Client: The target is a DUF4180 domain-containing protein from Oceanospirillales: MAYQFTITECGDYLKVEVHGSRNTSDVTHESLHMWSTVAKRCKEKNVNLILAVFHLSGMRNIMDTFNIVEGVQEWLWPELAIAYVDMDPQSRKENTIAEQSAMMHGINFRSFISEEDGIHWLTALHSTHRH

The starting antibody Fv is: VH: EVQLVQSGAEVKKPGESLKISCKGSGYTFTGYDIGWVRQMPGKGLEWMGMIYPNISKAYYSEKFKVQVTISADKSISTAYLQWSSLKASDTAMYYCARDDYLDFEGLDYWGQGTLVTVSS VL: DIVMTQTPLSLSVTPGQPASISCRSSQSLLQGDVPPELHWYLQKPGQSPQLLIYEASKRASGVPDRFSGSGSGTDFTLKISRVEAEDVGVYYCMQQHQLPFTFGQGTKVEIK

Modelled complex:
């Protein structure tokens, strides 16, 4: 099942909601398509904060994570921050690996298990970088 | 001044291999996908798949997944479309196009096309 | 796969008259508060396709204002307010809402 995602303007951040399955799709390219679209909309709206909420079934292998992070690094800019929300307990280890890989590439990316915590983090960053 | 320049026309026999190229210039090659589009004689456009050159990983529409290989060499800003064993039904015009994720929308720049003719 | 269906498949127009081309997707292309990833291309005889309209309604650079696009969800329209000889060719819609990306069948526009 291909990824389906929607982008909602939420004032200081864009909210992305993602649905689908990792089992029957090319996880790397589905993710790259989604992130490129979101990055494009951030540029258009002059927004640097992303709340990405994931409702994906299936598991991402570690090579997909590395390929996705390597693939997106040239699209991103220093002010961009991504709060990655995934409530699936089976994804927590993979999301920690994604955080570590993003940090090694200079990407401001943090994973969360609740939407509220992701929003709080983005709000804190907005207040710090407003000037 | 974005340009996509494709390799020249090819005349081949069934069973032969072929690799055609698409060289990008005038932009940061690794920042965009390169898509491949087939147009059979007298027919419409068919999206075959794409590659993000930075990671050299290709996506294929299901129809083309086992028929072709899409690859890239980012050191020379070139994408490739390759057949291991051509069939007469592979006779078509093949376009590469830049897929604009960040600065432009859609397939914004197209190569001139490579005509591939496969006949006995 | 999202199927894109164009109507008509062929259109013969008197110079100076309007033309309208419909593109319908098998699934909604709605994507929240952002424009749909629905694009129109023109392939003039003997040429590569060229981007005409992007995100349903935005003209690409250099495209005359007689071309306009509209629509949302599943129904999209390309209009040419006054067809000129240089507008002859095949028009394609394309969705980039969901992988794999797909084209419509094309609409051939000819001058009577």
């Amino acid at each position: 099942m291909a990824y389906q995602f929607t982008i909602t303007e939420c004032g200081d951040y864009l909210k992305v909601e993602v649905h689908g399955s990792r089992n029957t799709s090319d996880v790397t390219h589905e993710s790259l398509h989604m992130w490129s679209t979101v990055a494009k909309r951030c540029k258009e709206k002059n927004v640097n904060l992303i709340l990405a909420v994931f409702h994906l079934s299936g598991m991402r292998n570690i090579m997909d994570t590395f390929n996705i992070v390597e693939g997106v690094q040239e699209w991103l800019w220093p002010e961009l921050a991504i709060a990655y929300v995934d409530m699936d307990p089976q994804s927590r280890k993979e999301n920690t690996i994604a955080e570590q890989s993003a940090m090694m590439h200079g990407i401001n990316f943090r994973s969360f298990i609740s939407e509220e915590d992701g929003i709080h983090w983005l709000t804190a960053l907005h207040s710090t970088h407003r000037h | 001044e974005v340009q996509l320049v494709q390799s020249g026309a090819e005349v081949k026999k069934p069973g032969e291999s072929l690799k055609i190229s698409c060289k990008g210039s005038g932009y940061t090659f690794t920042g965009y996908d390169i898509g491949w589009v087939r147009q059979m004689p007298g027919k419409g456009l068919e999206w075959m798949g794409m590659i993000y050159p930075n990671i050299s990983k290709a996506y294929y529409s299901e129809k083309f997944k086992v028929q072709v290989t899409i690859s890239a060499d980012k050191s020379i800003s070139t994408a490739y479309l390759q057949w291991s064993s051509l069939k007469a039904s592979d006779t078509a015009m093949y376009y590469c196009a830049r897929d604009d994720y960040l600065d432009f929308e859609g397939l914004d720049y197209w190569g001139q096309g490579t005509l591939v003719t496969v006949s006995s | 796969d999202i199927v894109m269906t164009q109507t008509p498949l062929s259109l013969s127009v008197t110079p100076g008259q309007p033309a309208s081309i419909s593109c319908r997707s098998s699934q909604s292309l709605l994507q929240g508060d952002v424009p749909p990833e629905l694009h129109w291309y023109l392939q003039k005889p003997g040429q590569s396709p060229q981007l005409l309209i992007y995100e349903a309604s935005k003209r690409a650079s250099g495209v005359p204002d007689r071309f306009s696009g509209s629509g949302s969800g599943t129904d999209f329209t390309l209009k040419i307010s006054r067809v000129e000889a240089e507008d002859v060719g095949v028009y394609y819609c394309m969705q980039q809402h969901q992988l794999p990306f797909t084209f419509g069948q094309g609409t051939k526009v000819e001058i009577k």

Consultant: Every structure and outcome here reflects a computed view of the interface, not a laboratory measurement.

Client: Numbering sequentially along each chain, would light-chain Asp33Asn be worth keeping?

Consultant: Yes, predicted binding improves greatly, and this becomes the template, our running best. In CDR-L1, aspartate lies against target Thr8 and Glu9. Asparagine instead rests on Thr6, still hydrogen-bonding to the Ile7 backbone. Removing a negative charge near Glu9 may help, though the whole pose also shifts.

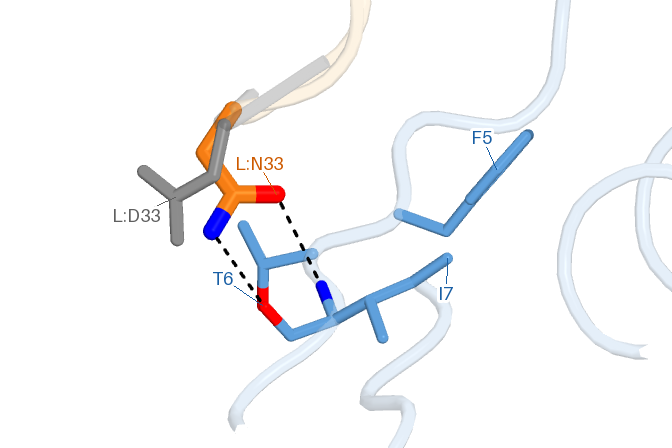
Light-chain Asp33Asn near target Phe5, Thr6 and Ile7, with the old binder overlaid on the new pose, old side chain gray, new orange and target blue. In every panel, a dashed line is a polar contact in that particular model; only those that persist from model to model count as bonds in the text.

Client: Would you keep or drop heavy-chain Tyr52Gln/Ile55Gln?

Consultant: Drop it; modelled binding suffers badly. In CDR-H2, Tyr52 sits against target Leu32 and Gly71, and Ile55 against Asn67 and Glu70. With two glutamines, the antibody cannot be placed reliably. Lost hydrophobic packing is plausible, but this round cannot separate the replacements.

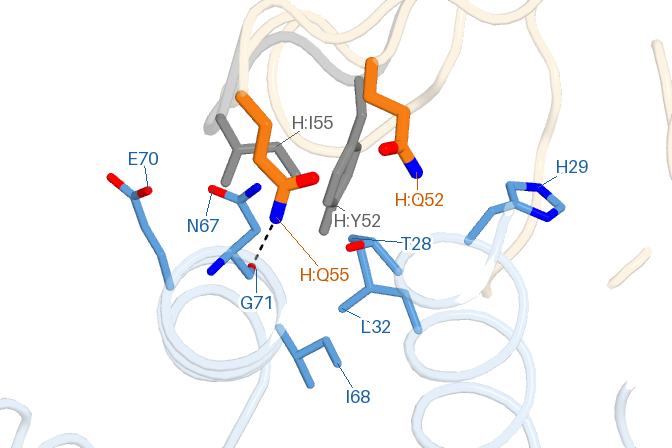
Heavy-chain Tyr52Gln/Ile55Gln with target His29, Leu32, Asn67, Glu70 and Gly71.

Client: My colleague expects light-chain Glu55Trp to bind more poorly than the template. Is that so?

Consultant: Yes, far more poorly in the prediction. This CDR-L2 glutamate has no stable contact in the template, while tryptophan leans on target Lys40. The added contact doesn't explain the decline; perhaps an acid suits that positive neighbourhood better than a bulky ring.

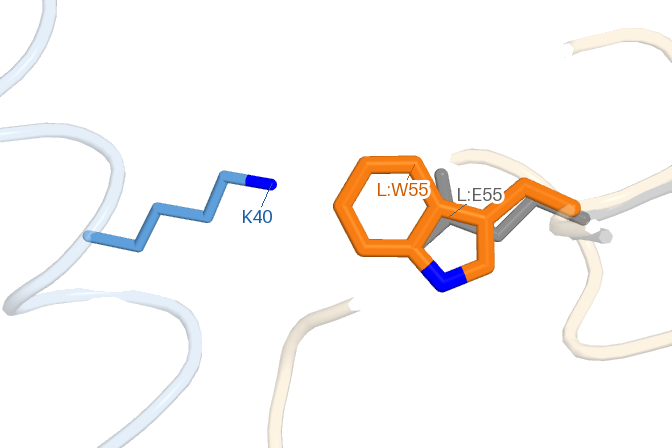
Light-chain Glu55Trp beside target Lys40.

Client: Is light-chain Gln31Leu worth adopting?

Consultant: Not especially; computed binding barely changes, so glutamine stays. Both CDR-L1 residues cover target Phe5. Leucine gives up a hydrogen bond to the target's Tyr3 backbone, but new backbone bonds elsewhere may compensate.

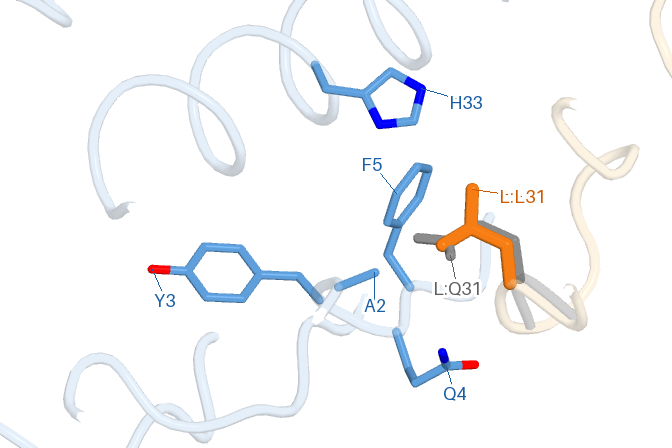
Light-chain Gln31Leu near target Tyr3, Gln4 and Phe5.

Client: Keep or drop heavy-chain Tyr59Val with light-chain Leu30His?

Consultant: Either way; predicted binding hardly shifts, and the template stands. Tyr59 in CDR-H2 hydrogen-bonds to target Asp26 and rests on His29, whereas valine only grazes Asp26. In CDR-L1, a backbone bond to target Gln4 fades to a light touch. Gains elsewhere, including a salt bridge from light-chain Glu55 to target Lys40, may offset these losses.

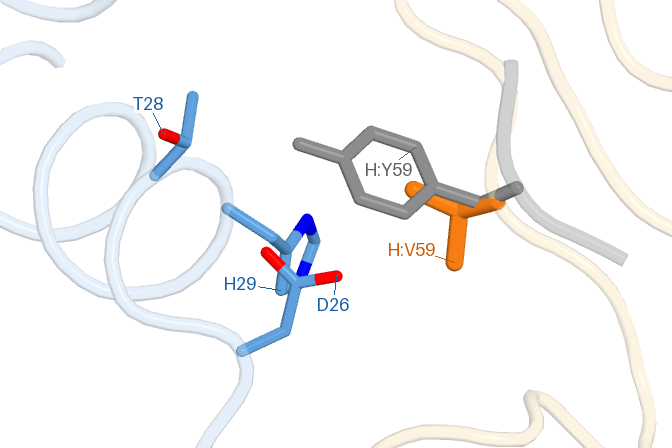
Heavy-chain Tyr59Val with target Asp26, Thr28 and His29.

Client: Does light-chain Val34Trp/His97Leu weaken predicted binding, as my colleague suspects?

Consultant: Yes, the predicted loss is large. Val34 in CDR-L1 nestles against target Phe5 and Ile7, and His97 in CDR-L3 meets Ala2. The variant has no dependable pose. Tryptophan may be too big for valine's place, although either replacement could be responsible.

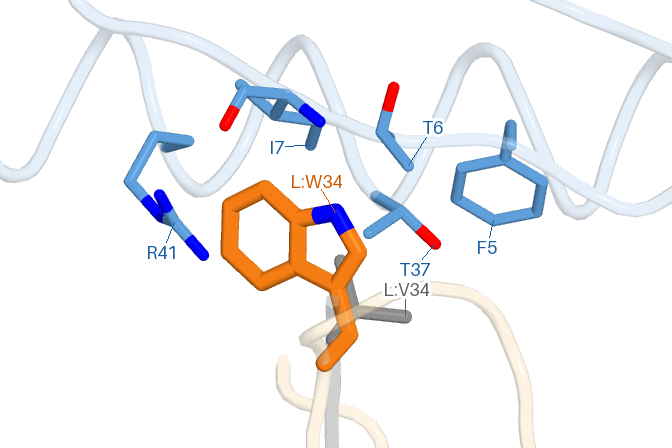
Light-chain Val34Trp, overlaid on the earlier pose, near target Phe5, Ile7, Thr37 and Arg41.

Client: Would heavy-chain Tyr101Arg be worth keeping?

Consultant: Yes, modelled binding improves, and it joins the template. The CDR-H3 tyrosine lies on target Trp75 and bonds through its backbone to Ser36; arginine only brushes both. Those contacts don't explain the gain, but light-chain Glu55 now forms a salt bridge with target Lys40, so the benefit may be indirect.

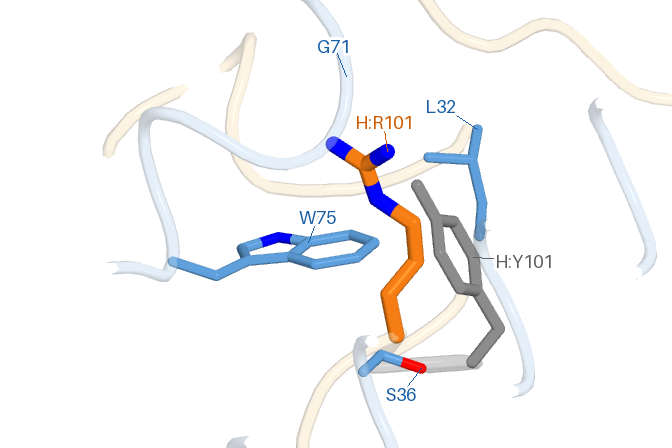
Heavy-chain Tyr101Arg with target Leu32, Ser36, Gly71 and Trp75.

Client: Would you keep or drop heavy-chain Asp33Pro with light-chain Phe101Tyr?

Consultant: Keep it; computed binding improves, and both enter the template. In CDR-L3, phenylalanine simply touches target His29, while tyrosine, with its added hydroxyl, hydrogen-bonds to it. Neither aspartate nor proline at the CDR-H1 position holds a lasting target contact. The new bond is an appealing explanation, but neither replacement is tested alone.

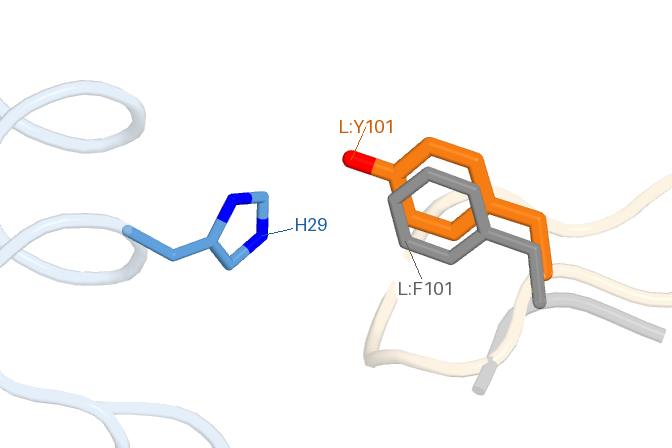
Light-chain Phe101Tyr beside target His29.

Client: My colleague expects weaker binding from heavy-chain Tyr59His. Do you agree?

Consultant: Yes, it is predicted to be weaker. Tyrosine packs against target Asp26 and His29 and hydrogen-bonds to both; histidine retains only the Asp26 packing. Those bonds may matter here, although valine was tolerated in an earlier template alongside another replacement.

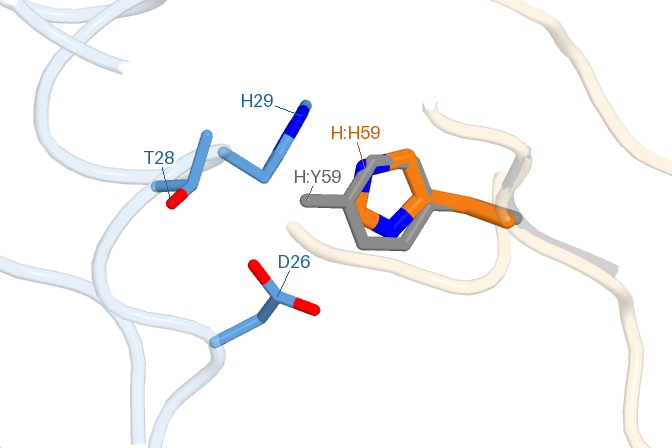
Heavy-chain Tyr59His with target Asp26, Thr28 and His29.

Client: Is light-chain Gln98Pro/Leu99Asn worth adopting?

Consultant: No, predicted binding declines. In CDR-L3, Gln98 skims target Met1 and Ala2, and proline makes no consistent contact. Leu99 presses on target His29, which asparagine scarcely reaches. Heavy-chain Tyr59 also loses its hydrogen bonds, so together the replacements may loosen the hold around His29.

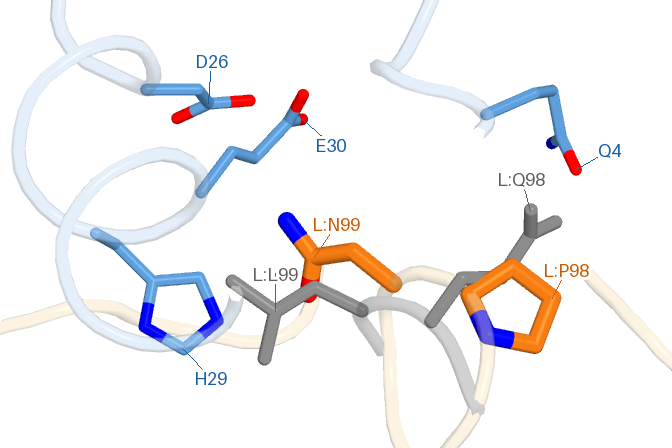
Light-chain Gln98Pro/Leu99Asn near target Asp26, His29 and Glu30, with the old binder overlaid on the new pose.

Client: Keep or drop heavy-chain Tyr52Asn?

Consultant: Drop it; expected binding falls sharply. Tyrosine now hydrogen-bonds to target His29 and lies against Leu32, while asparagine yields no trustworthy pose. A short polar side chain probably cannot do both jobs. Unlike the earlier double replacement, this round isolates Tyr52.

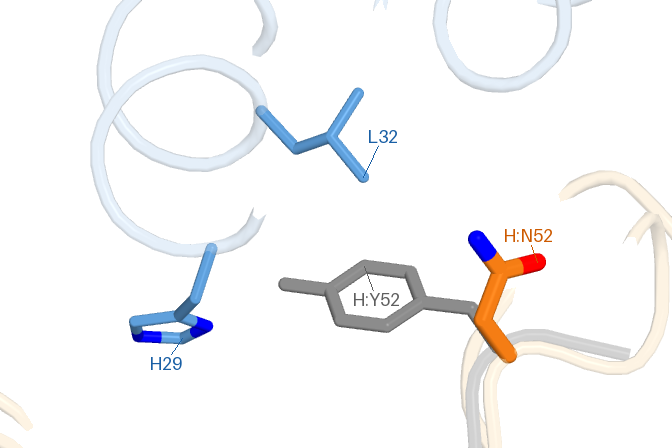
Heavy-chain Tyr52Asn, overlaid on the earlier pose, with target His29 and Leu32.

Client: Is my colleague justified in expecting light-chain Gly32Phe to bind less well?

Consultant: Yes, modelled binding is poorer. The glycine backbone in CDR-L1 bonds to target Gln4. Phenylalanine contacts Thr6 instead, and its neighbours lose hydrogen bonds to target Gln4 and Phe5. A large side chain seems to disturb the loop's fit along this strand.

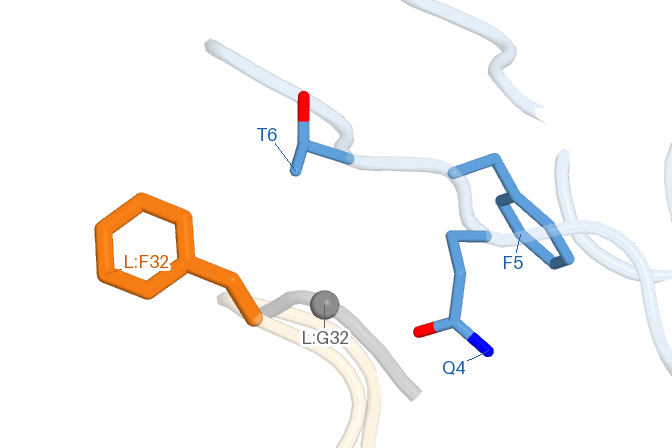
Light-chain Gly32Phe beside target Gln4, Phe5 and Thr6.

Client: Would heavy-chain Arg101Tyr be worth keeping?

Consultant: No, predicted binding declines steeply. Arginine only grazes target His29, His33 and Ser36, whereas tyrosine settles against Ser36 and Trp75. Again the contacts don't account for the result, but both directions of the swap favor arginine.

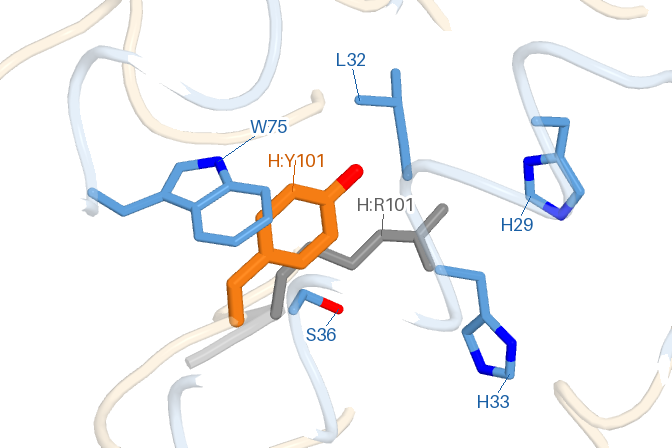
Heavy-chain Arg101Tyr with target His29, His33, Ser36 and Trp75.

Client: Would you keep or drop heavy-chain Leu102Glu?

Consultant: Either way; computed binding is about the same, so leucine stays. This CDR-H3 residue rests on target Trp75, while glutamate just reaches Lys40. Either that packing is dispensable, or the nearby positive charge and new light-chain contacts make up for it.

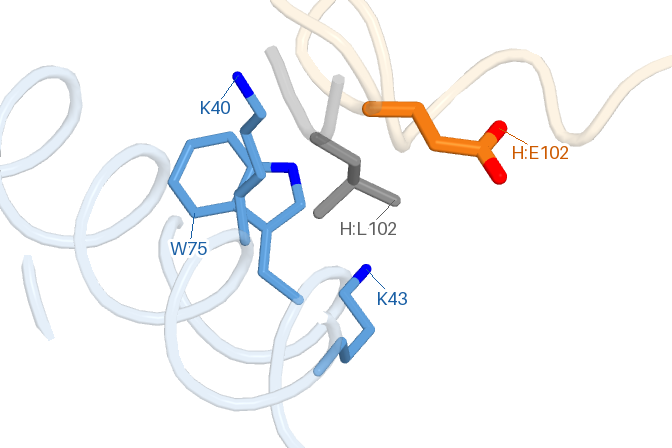
Heavy-chain Leu102Glu with target Lys40, Lys43 and Trp75.

Client: My colleague expects heavy-chain Asn54Thr to bind more poorly. Your opinion?

Consultant: No, predicted binding is comparable, and the template is unchanged. In CDR-H2, asparagine skims target Glu70 and Gly71. Threonine sits against Glu70 and hydrogen-bonds to Glu74, so an extra bond need not bring a net gain.

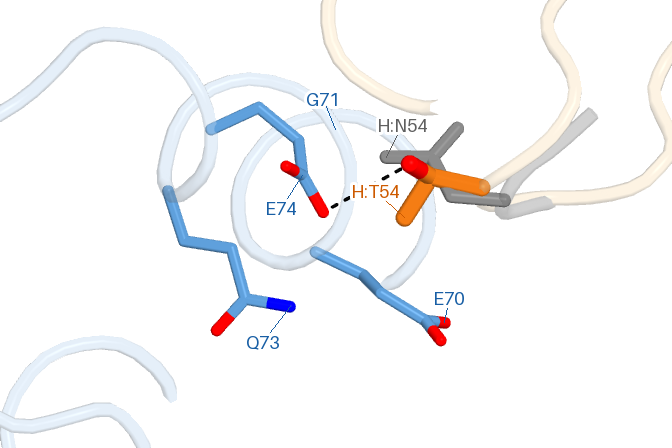
Heavy-chain Asn54Thr near target Glu70, Gly71 and Glu74.

Client: Which design comes out best overall?

Consultant: The one with heavy-chain Asp33Pro/Tyr101Arg and light-chain Asp33Asn/Phe101Tyr, predicted to bind far better than the start: VH: EVQLVQSGAEVKKPGESLKISCKGSGYTFTGYPIGWVRQMPGKGLEWMGMIYPNISKAYYSEKFKVQVTISADKSISTAYLQWSSLKASDTAMYYCARDDRLDFEGLDYWGQGTLVTVSS VL: DIVMTQTPLSLSVTPGQPASISCRSSQSLLQGNVPPELHWYLQKPGQSPQLLIYEASKRASGVPDRFSGSGSGTDFTLKISRVEAEDVGVYYCMQQHQLPYTFGQGTKVEIK

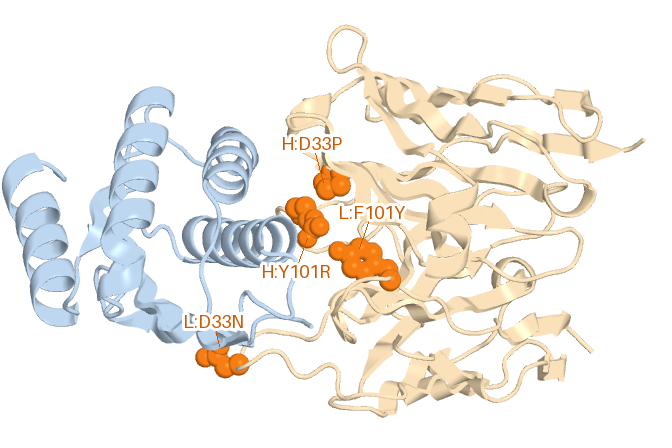
The final complex, with the target pale blue, the binder pale orange and side chains that differ from the start as orange spheres.

Client: What does this target want from a binder?

Consultant: Along the target's strand from Gln4 to Ile7, the predictions favor a close-fitting light-chain loop: glycine at 32, neutral asparagine rather than aspartate at 33, and probably a compact hydrophobic residue at 34.

Around target His29, they favor tyrosines that can hydrogen-bond, most clearly heavy-chain Tyr52, supported by heavy-chain Tyr59 and light-chain Tyr101, with light-chain Leu99 adding packing. The evidence for light-chain Tyr101 is shared with heavy-chain Pro33. Further along that helix, they favor heavy-chain Arg101 near target Ser36 and acidic light-chain Glu55 opposite Lys40.

Light-chain 31 and heavy-chain 54 and 102 tolerate the replacements tried. The predictions argue against bulky aromatics at light-chain 32, 55 and perhaps 34, polar amides at heavy-chain 52, and judging a replacement by its added contacts alone.